# Mutating a minibinder against a sensor histidine kinase

The target is a two-component sensor histidine kinase from Planctomycetota, or possibly one domain of it.

Target sequence: MSHLWIDPNSCESLAILVESVASVLLTQNPAPICLEVDIDSSIKLPANPNQTVDLIRSMVIQAVAEMTDGGELTITAVDAPGGLELEVADTGRAVELRETRIPFAVAAVGARIHWQNCPQGGAAATVVFRPEQGAARIAA

Starting binder, 65 residues: GAWDLTLNEIKIRDGDKERYKLIYRYEKKDGSEVLVFIFDFDSKEEIEEFKVVAREFFEILNAES

Structure prediction before any mutation:
């Protein structure tokens, strides 16, 4: 049984939180969007729950806004050596035609964001989180 | 009819595992009512079968409005 909304404070999985936040936003969108989420279930939230929700929401809202007649949305994450990368790709306009601004939610977590055109059309926004260097992290 | 139907298909990948959601959104053209139904599936074939059901319900809603 899947749920659209989950309590972000009880969620440790980025995959599940992305699914929940994006699904809720799609229920509010009048145009048909096909969504794919491809995130390893072991990847943990890159920030506190509320910040992570705000970031996911901001990225999805931006992408959906470029697909007013519908389209495809793909959300992926990779735990790369340079830090976790979260990407939201859409089938909307080329990057050059967009007003791309760094969302507050990205700045709030100290991450970086960049946009690039997709080879098959559309664009992707990629947030790169800083790796935890020298941090004394006590086991989860 | 008085209703519009929007279908959103969601695919969730976790390694070798896949699952799907289908969101049916029925909205009255005057904005007075919205119905949202969500179904989970383990295969793409099941989604196509359920789309038939969604269209049948859409026809019922519009026949009654």
């Amino acid at each position: 049984m899947s749920h659209l909304w989950i309590d972000p404070n009880s969620c440790e999985s980025l995959a599940i939180l992305v699914e929940s936040v994006a699904s809720v936003l799609l229920t509010q969108n009048p145009a048909p969007i096909c969504l794919e989420v491809d995130i390893d279930s072991s990847i943990k939230l890159p920030a506190n729950p509320n910040q992570t929700v705000d970031l996911i929401r901001s990225m999805v809202i931006q992408a959906v806004a470029e697909m007013t007649d519908g389209g495809e949305l793909t959300i992926t994450a990779v735990d790369a050596p340079g830090g976790l990368e979260l990407e939201v790709a859409d089938t909307g306009r080329a990057v050059e035609l967009r007003e791309t601004r760094i969302p507050f939610a990205v700045a709030a977590v100290g991450a970086r964001i960049h946009w690039q055109n997709c080879p098959q059309g559309g664009a992707a926004a990629t947030v790169v989180f800083r790796p935890e260097q020298g941090a004394a992290r006590i086991a989860a | 009819g008085a209703w519009d139907l929007t279908l959103n298909e969601i695919k969730i990948r976790d390694g070798d595992k896949e699952r799907y959601k289908l969101i049916y959104r029925y909205e009255k053209k005057d904005g007075s009512e919205v119905l949202v139904f969500i179904f989970d599936f383990d295969s793409k074939e099941e989604i196509e079968e359920f789309k038939v059901v969604a269209r049948e319900f859409f026809e019922i809603l519009n026949a009654e409005s």

The target's site comprises a helix face from Glu19 to Gln28, a loop from Asn29 to Pro32, a strand from Ile33 to Ile39, and the loop residues Asp40 and Ser41. All structures and effects on binding here are a model's predictions, presumably reasonable but not measured. Each round mutates the best design so far, called the baseline, and is compared with it.

## Round 1: I12Y

Q: What happens when Ile12, on the binder's first strand, becomes tyrosine?

A: The variant ranks far worse. Ile12 rests against target Glu19 and Val37, and with tyrosine the binder cannot be placed reliably. The ring is probably too bulky for this spot between helix and strand.

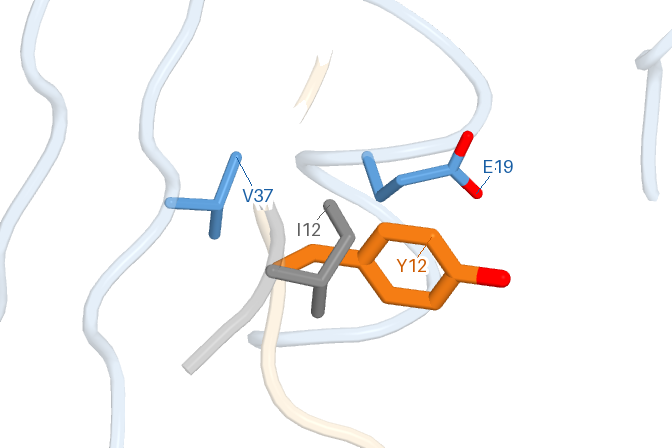
I12Y near target Glu19 and Val37, with the old side chain gray, the new one orange and target residues blue. Dashes in these pictures mark polar contacts in a single prediction; the description keeps to bonds found in a majority of the models.

## Round 2: R19M

Q: How does methionine fare in place of the binder's second-strand Arg19?

A: It is predicted to impair binding greatly. Arginine forms a salt bridge with target Glu19, which neutral methionine cannot do. No dependable complex emerges, suggesting that this charge pair helps anchor the binder.

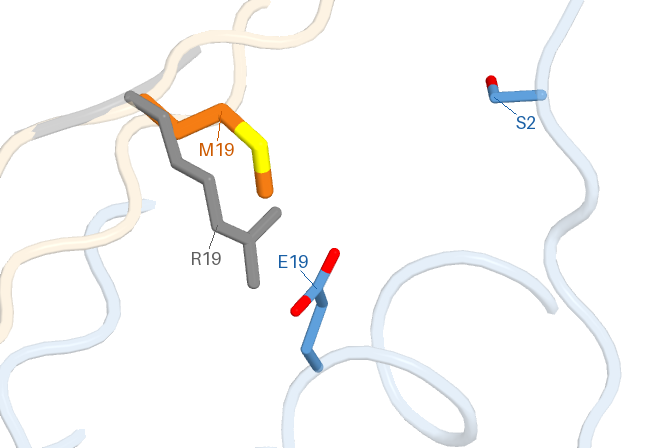
R19M with target Ser2 and Glu19.

## Round 3: V36A

Q: What follows from trimming the binder's third-strand Val36 to alanine?

A: The design ranks better, and V36A enters the baseline. Alanine still touches target Thr27. Some contacts elsewhere disappear, but binder Asn8, Ile23 and Arg25 now meet target Pro32, Leu26 and Asn29, respectively. A smaller side chain may let the sheet settle against the helix.

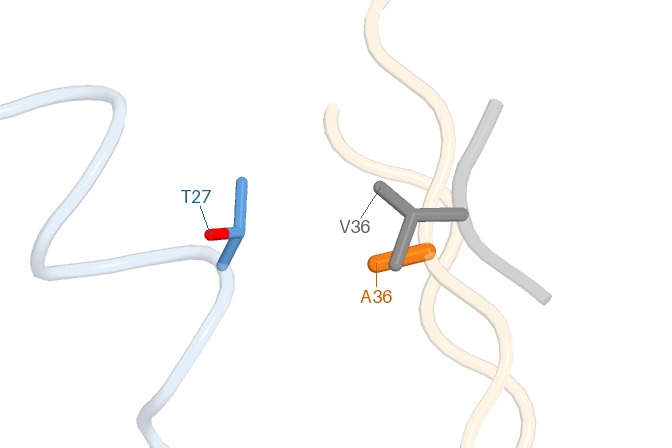
V36A beside target Thr27.

## Round 4: I23L

Q: How does leucine compare with the binder's second-strand Ile23?

A: It is far inferior by the score. Both isomers contact target Leu26 and Thr27, but binder Ile10 loses touch with that leucine. Different branching may disturb nearby packing, though the contacts hardly explain so large a drop.

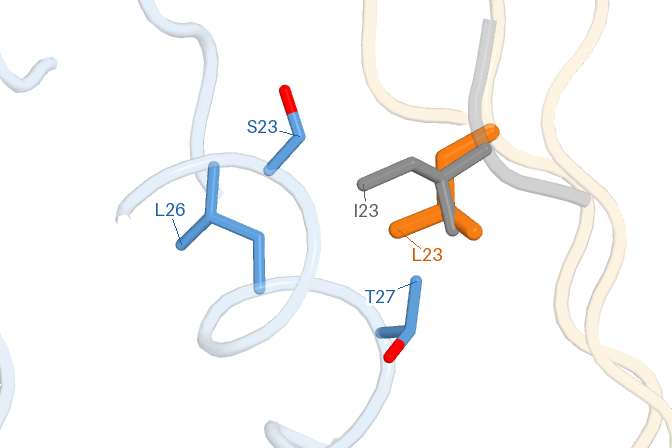
I23L with target Ser23, Leu26 and Thr27.

## Round 5: A36G

Q: What if binder Ala36 shrinks to glycine?

A: The variant ranks much lower. Without the methyl group, steady contact with target Thr27 ends. Glycine also tends to destabilize strands, which may add to the cost.

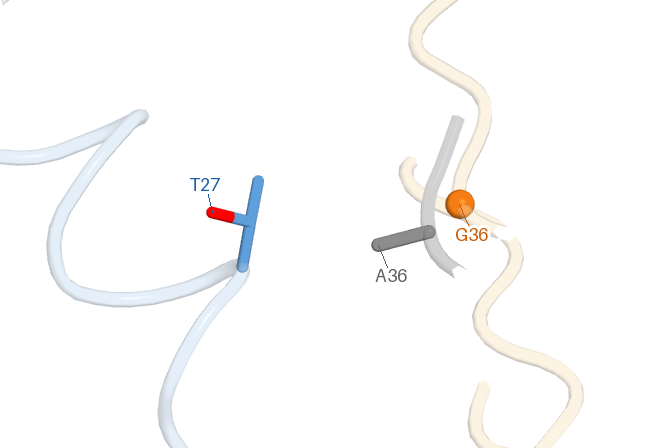
A36G beside target Thr27.

## Round 6: E9Q/R13K/K21I

Q: How does the binder respond to E9Q and R13K on its first strand, plus K21I on its second?

A: It ranks far worse. Gln9 and Lys13 preserve backbone pairing, and Lys13 forms salt bridges with target Glu36 and Asp38. Ile21 touches target Glu19 but lacks the salt bridge Lys21 makes there. That loss is a plausible cause, though it is not tested alone.

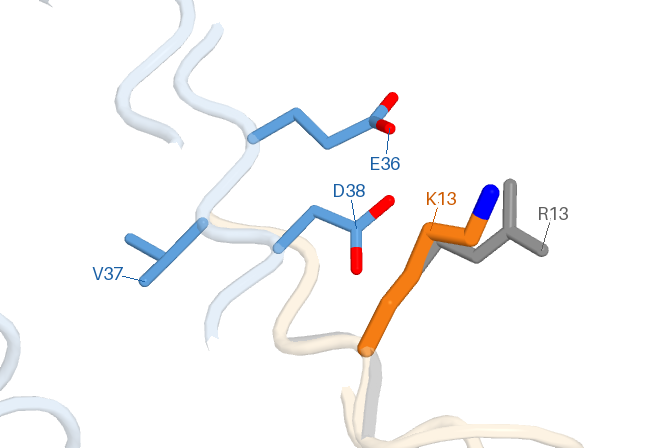
R13K with target Glu36, Val37 and Asp38.

## Round 7: I38M

Q: What does methionine do in place of the binder's third-strand Ile38?

A: It is predicted to impair binding. The contact moves along the target helix from Thr27 to Ser23. Branched isoleucine may support the sheet against the helix better than flexible methionine.

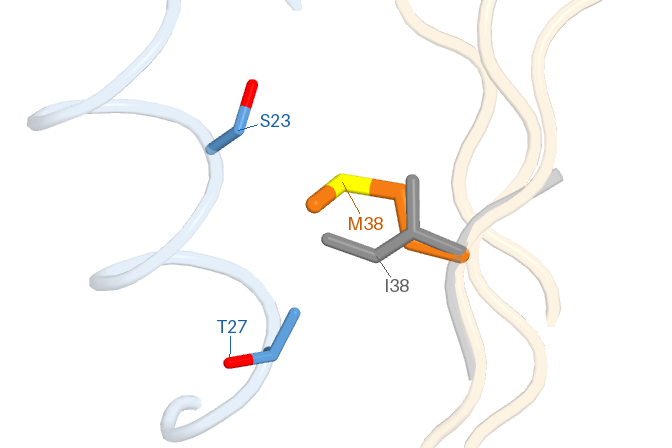
I38M with target Ser23 and Thr27.

## Round 8: I10V/R13K/R25K

Q: What comes of these conservative swaps on the binder's first two strands?

A: The combination ranks lower. Val10 keeps target Leu35 but misses Ser23 and Leu26, which isoleucine reaches. Lys25 hydrogen-bonds to the backbone of target Thr27 and Asn29, yet lacks arginine's packing against Asn29 and Pro30. The lost packing may outweigh new salt bridges, including that of Lys13 with target Asp38.

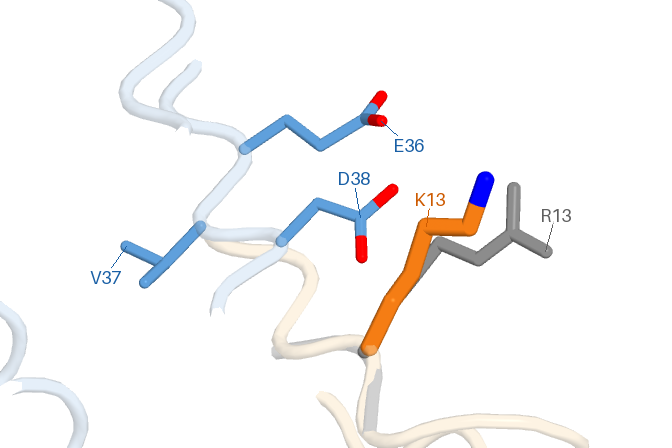
R13K beside target Glu36, Val37 and Asp38.

## Round 9: E27A

Q: What if the binder's second-strand Glu27 becomes alanine?

A: The result is inferior by the score. Glutamate only grazes target Pro30, and alanine has no lasting contact, so the interface offers little explanation.

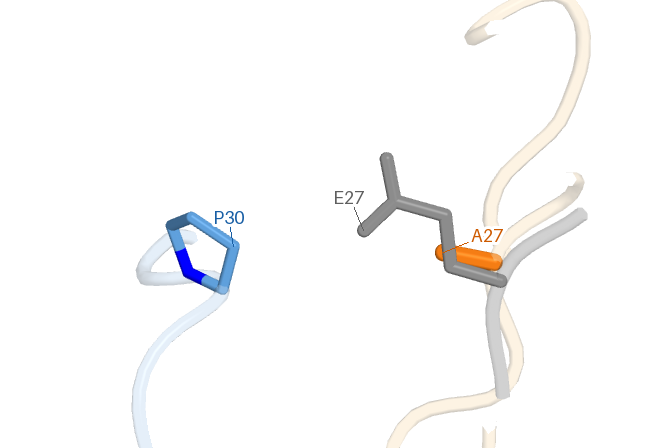
E27A near target Pro30.

## Round 10: R25L

Q: How does leucine fare in place of the binder's second-strand Arg25?

A: It ranks far lower. Arginine hydrogen-bonds to the backbone of target Thr27 and lies against Asn29 and Pro30. Leucine has neither the reach nor the polar tip, which may be why the binder's placement becomes uncertain.

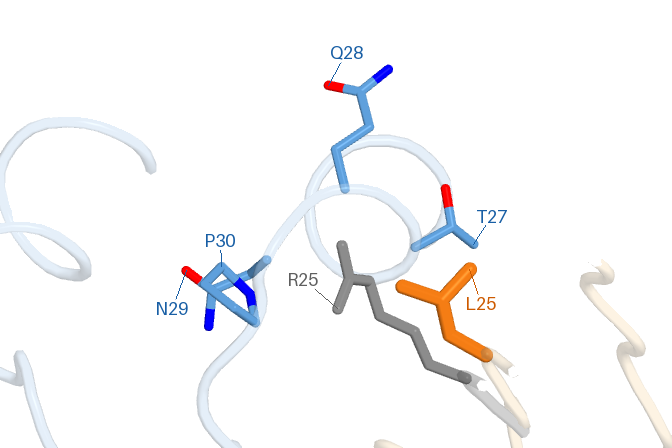
R25L with target Thr27 through Pro30.

## Round 11: R25T

Q: And what of polar threonine at binder position 25?

A: It is predicted to impair binding severely. Thr25 merely brushes target Thr27, losing arginine's hydrogen bond and loop contacts, while binder Asn8 and Ile10 also lose packing. Polarity without length seems insufficient.

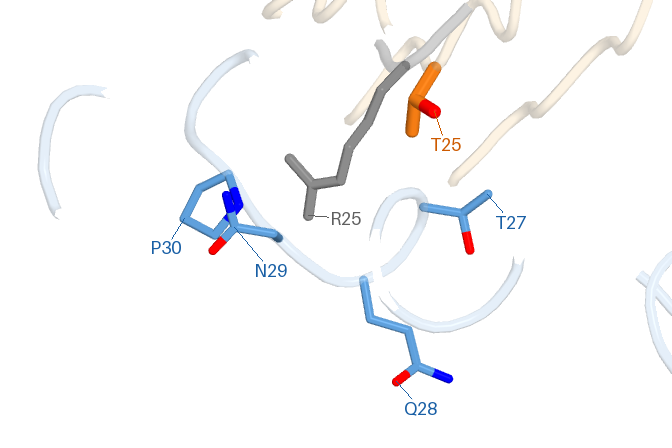
R25T with target Thr27 through Pro30.

## Round 12: I38S

Q: What happens when binder Ile38 becomes serine?

A: The design ranks much worse. Packing against target Thr27 gives way to a glancing contact with target Leu4, and binder Asn8 and Ile10 lose packing too. Together with I38M, this suggests that both hydrophobic bulk and shape matter here.

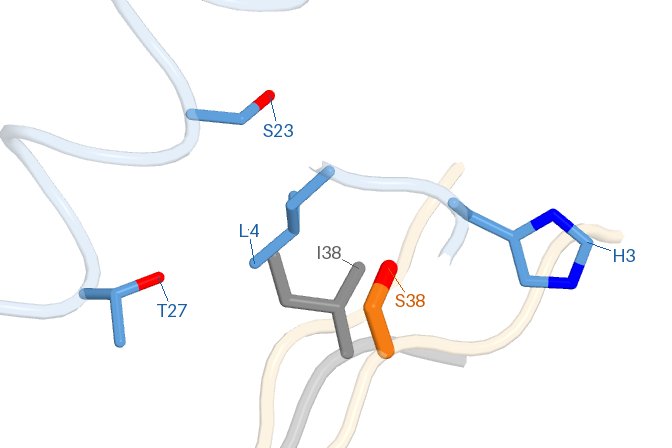
I38S with target His3, Leu4, Ser23 and Thr27.

## Round 13: N8L/R19K/R25N

Q: What is the joint effect of N8L on the binder's first strand and R19K/R25N on its second?

A: The variant is far inferior by the score. The binder shifts, and position 8 leaves target Pro32 and Ile33 for Ser23, Leu26 and Thr27. Binder Lys19 lacks arginine's salt bridge to target Glu19, and Asn25 scarcely reaches target Thr27. No single mutation can be blamed.

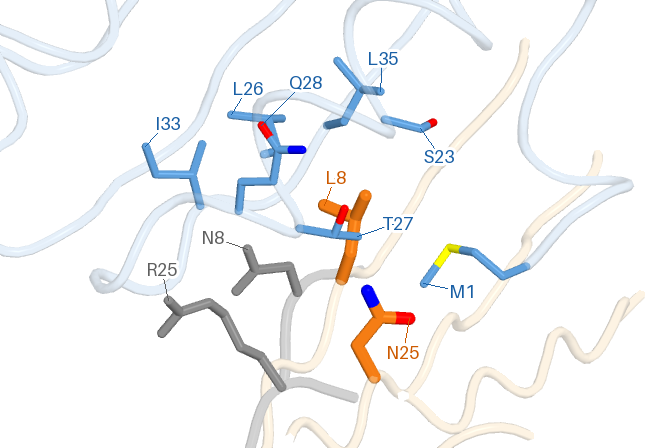
N8L/R25N with target residues including Ser23, Leu26, Thr27 and Ile33.

## Round 14: D4P

Q: What does proline do in place of the binder's first-strand Asp4?

A: It ranks far worse. Neither residue holds a target contact, so the effect is probably indirect. Proline lacks a backbone NH and may distort the strand. Elsewhere, binder Asn8, Ile23 and Ile38 lose target Pro32, Leu26 and Thr27, respectively, although other contacts form.

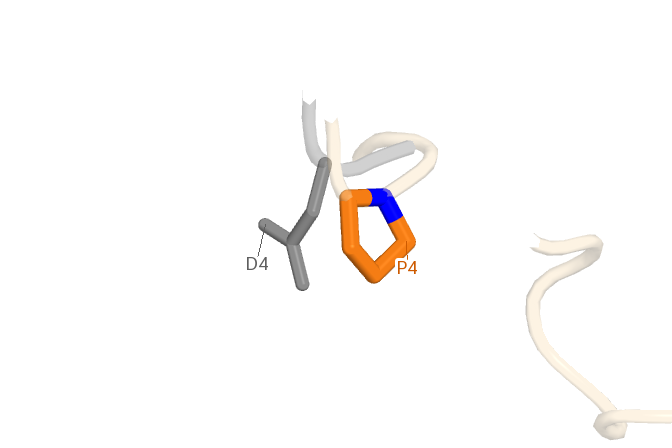
D4P, with no target residue close enough to draw.

## Round 15: N8H

Q: How does histidine compare with the binder's first-strand Asn8?

A: It is predicted to improve binding, and N8H joins the baseline. Asparagine lies against target Pro32 and Ile33. Histidine adds Leu26 and Asn29 and hydrogen-bonds to the backbone of Leu26, Asn29 and Ile33. Binder Glu9 also gains backbone pairing with target Ile33. A polar ring apparently fills this bend while satisfying its backbone groups.

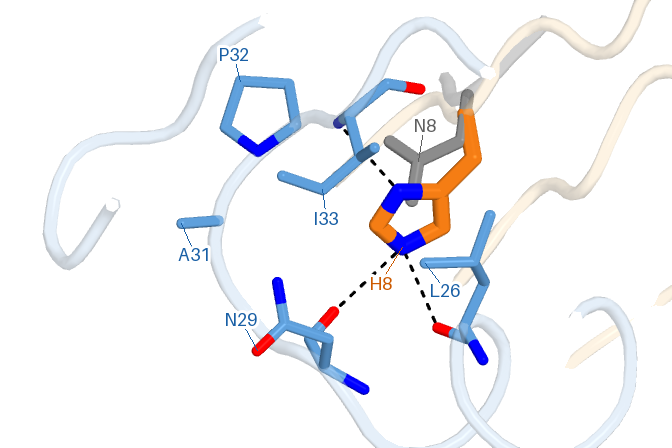
N8H with target Leu26, Asn29, Ala31, Pro32 and Ile33.

## Round 16: A36V

Q: With His8 in the binder, what if Ala36 returns to valine?

A: The design ranks lower, so alanine stays. Either residue touches target Thr27, but with valine, binder Ile38 again reaches target Leu4. The extra bulk may alter how the sheet sits.

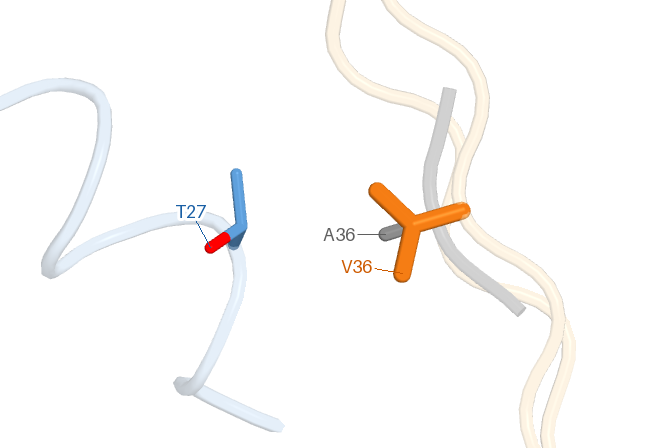
A36V beside target Thr27.

## Round 17: R13K/Y24S/S43K

Q: How does the binder fare with R13K alongside second-strand Y24S and the loop mutation S43K?

A: It is superior by the score, and all three enter the baseline. Lys13 keeps arginine's salt bridges to target Glu36 and Asp38 and adds packing against Glu36, which also gains a salt bridge from binder Lys11. Binder positions 24 and 43 have no steady target contact before or after. Credit cannot be assigned, especially as R13K also appears in lower-ranked combinations.

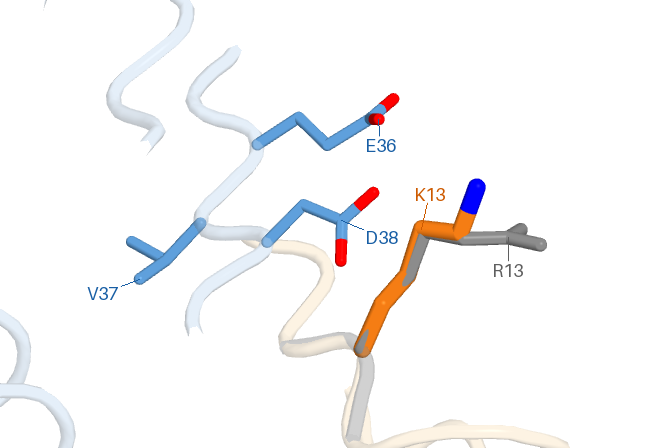
R13K near target Glu36, Val37 and Asp38.

## Round 18: H8F

Q: What if binder His8 becomes phenylalanine?

A: The variant ranks far lower. The ring still touches target Leu26, Pro32 and Ile33, but histidine's hydrogen bonds vanish, as does binder Glu9's pairing with target Ile33. Filling the space appears insufficient without polar atoms.

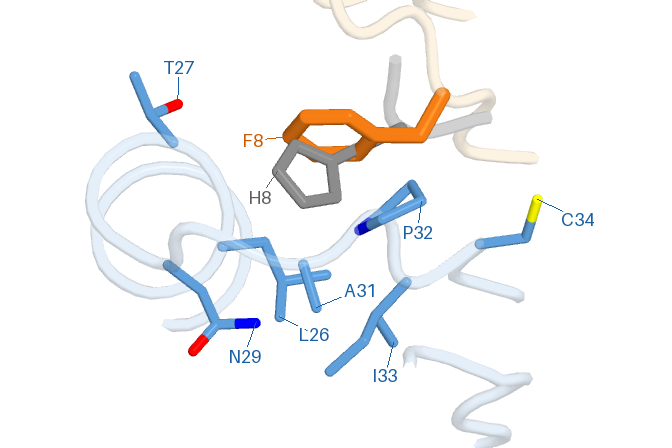
H8F with target residues including Leu26, Asn29, Pro32 and Ile33.

## Round 19: K11E/R25K/A36L

Q: What results from these mutations across the binder's first three strands?

A: They are predicted to impair binding greatly, and the baseline stands. No reliable complex is obtained. Binder Glu11 may repel target Glu36, Lys25 may lose arginine's loop packing, and Leu36 may crowd target Thr27, but these effects cannot be separated.

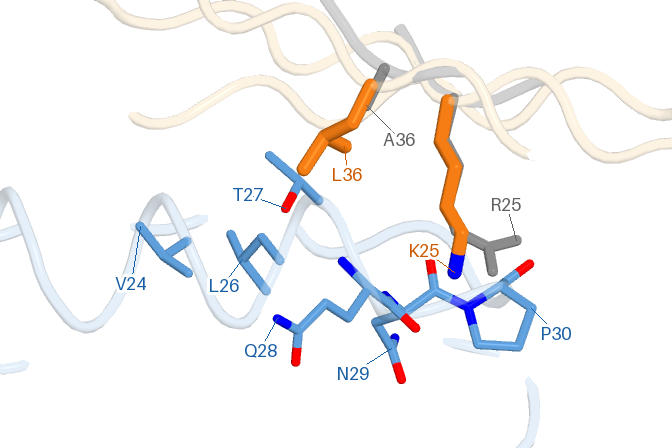
R25K/A36L laid onto the earlier design's pose, with target Val24 and Leu26 through Pro30.

## What this target wants from a binder

The best design comes from round 17. It carries N8H/R13K/Y24S/V36A/S43K and ranks far better than the start.

Final sequence: GAWDLTLHEIKIKDGDKERYKLISRYEKKDGSEVLAFIFDFDKKEEIEEFKVVAREFFEILNAES

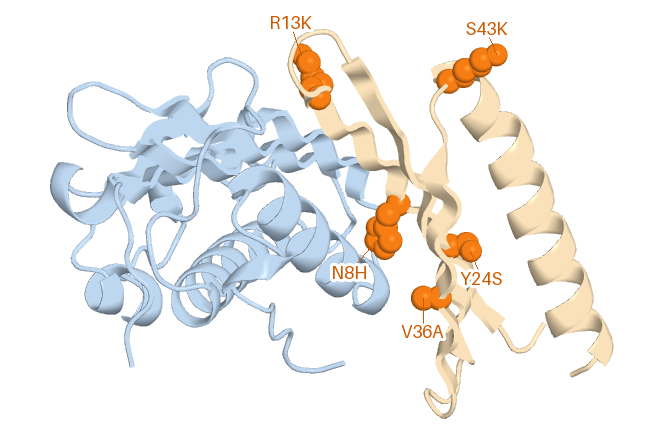
The final complex, with the target pale blue, the binder pale orange and side chains that differ from the start as orange spheres.

The predictions favor a binder that extends the target's sheet, pairing the backbone of positions 9, 11 and 13 with target Ile33, Leu35 and Val37. Along that binder strand, they favor isoleucines at 10 and 12 for packing, and positive side chains at 11 and 13 facing target Glu36 and Asp38.

Where the target helix turns into the loop, the preferred binder residues both pack and hydrogen-bond to backbone: histidine at 8 and arginine at 25. Target Thr27 is best matched by binder Ile23, Ile38 and a small Ala36, and target Glu19 by the positive charges of binder Arg19 and Lys21.

In the binder, the predictions disfavor a nonpolar residue at 8, a bulky ring at 12, lost charge opposite target Glu19, shorter side chains at 25, and proline at 4. The modelled fit around target Thr27 is especially exacting: leucine at 23, glycine or valine at 36, and methionine or serine at 38 all rank lower.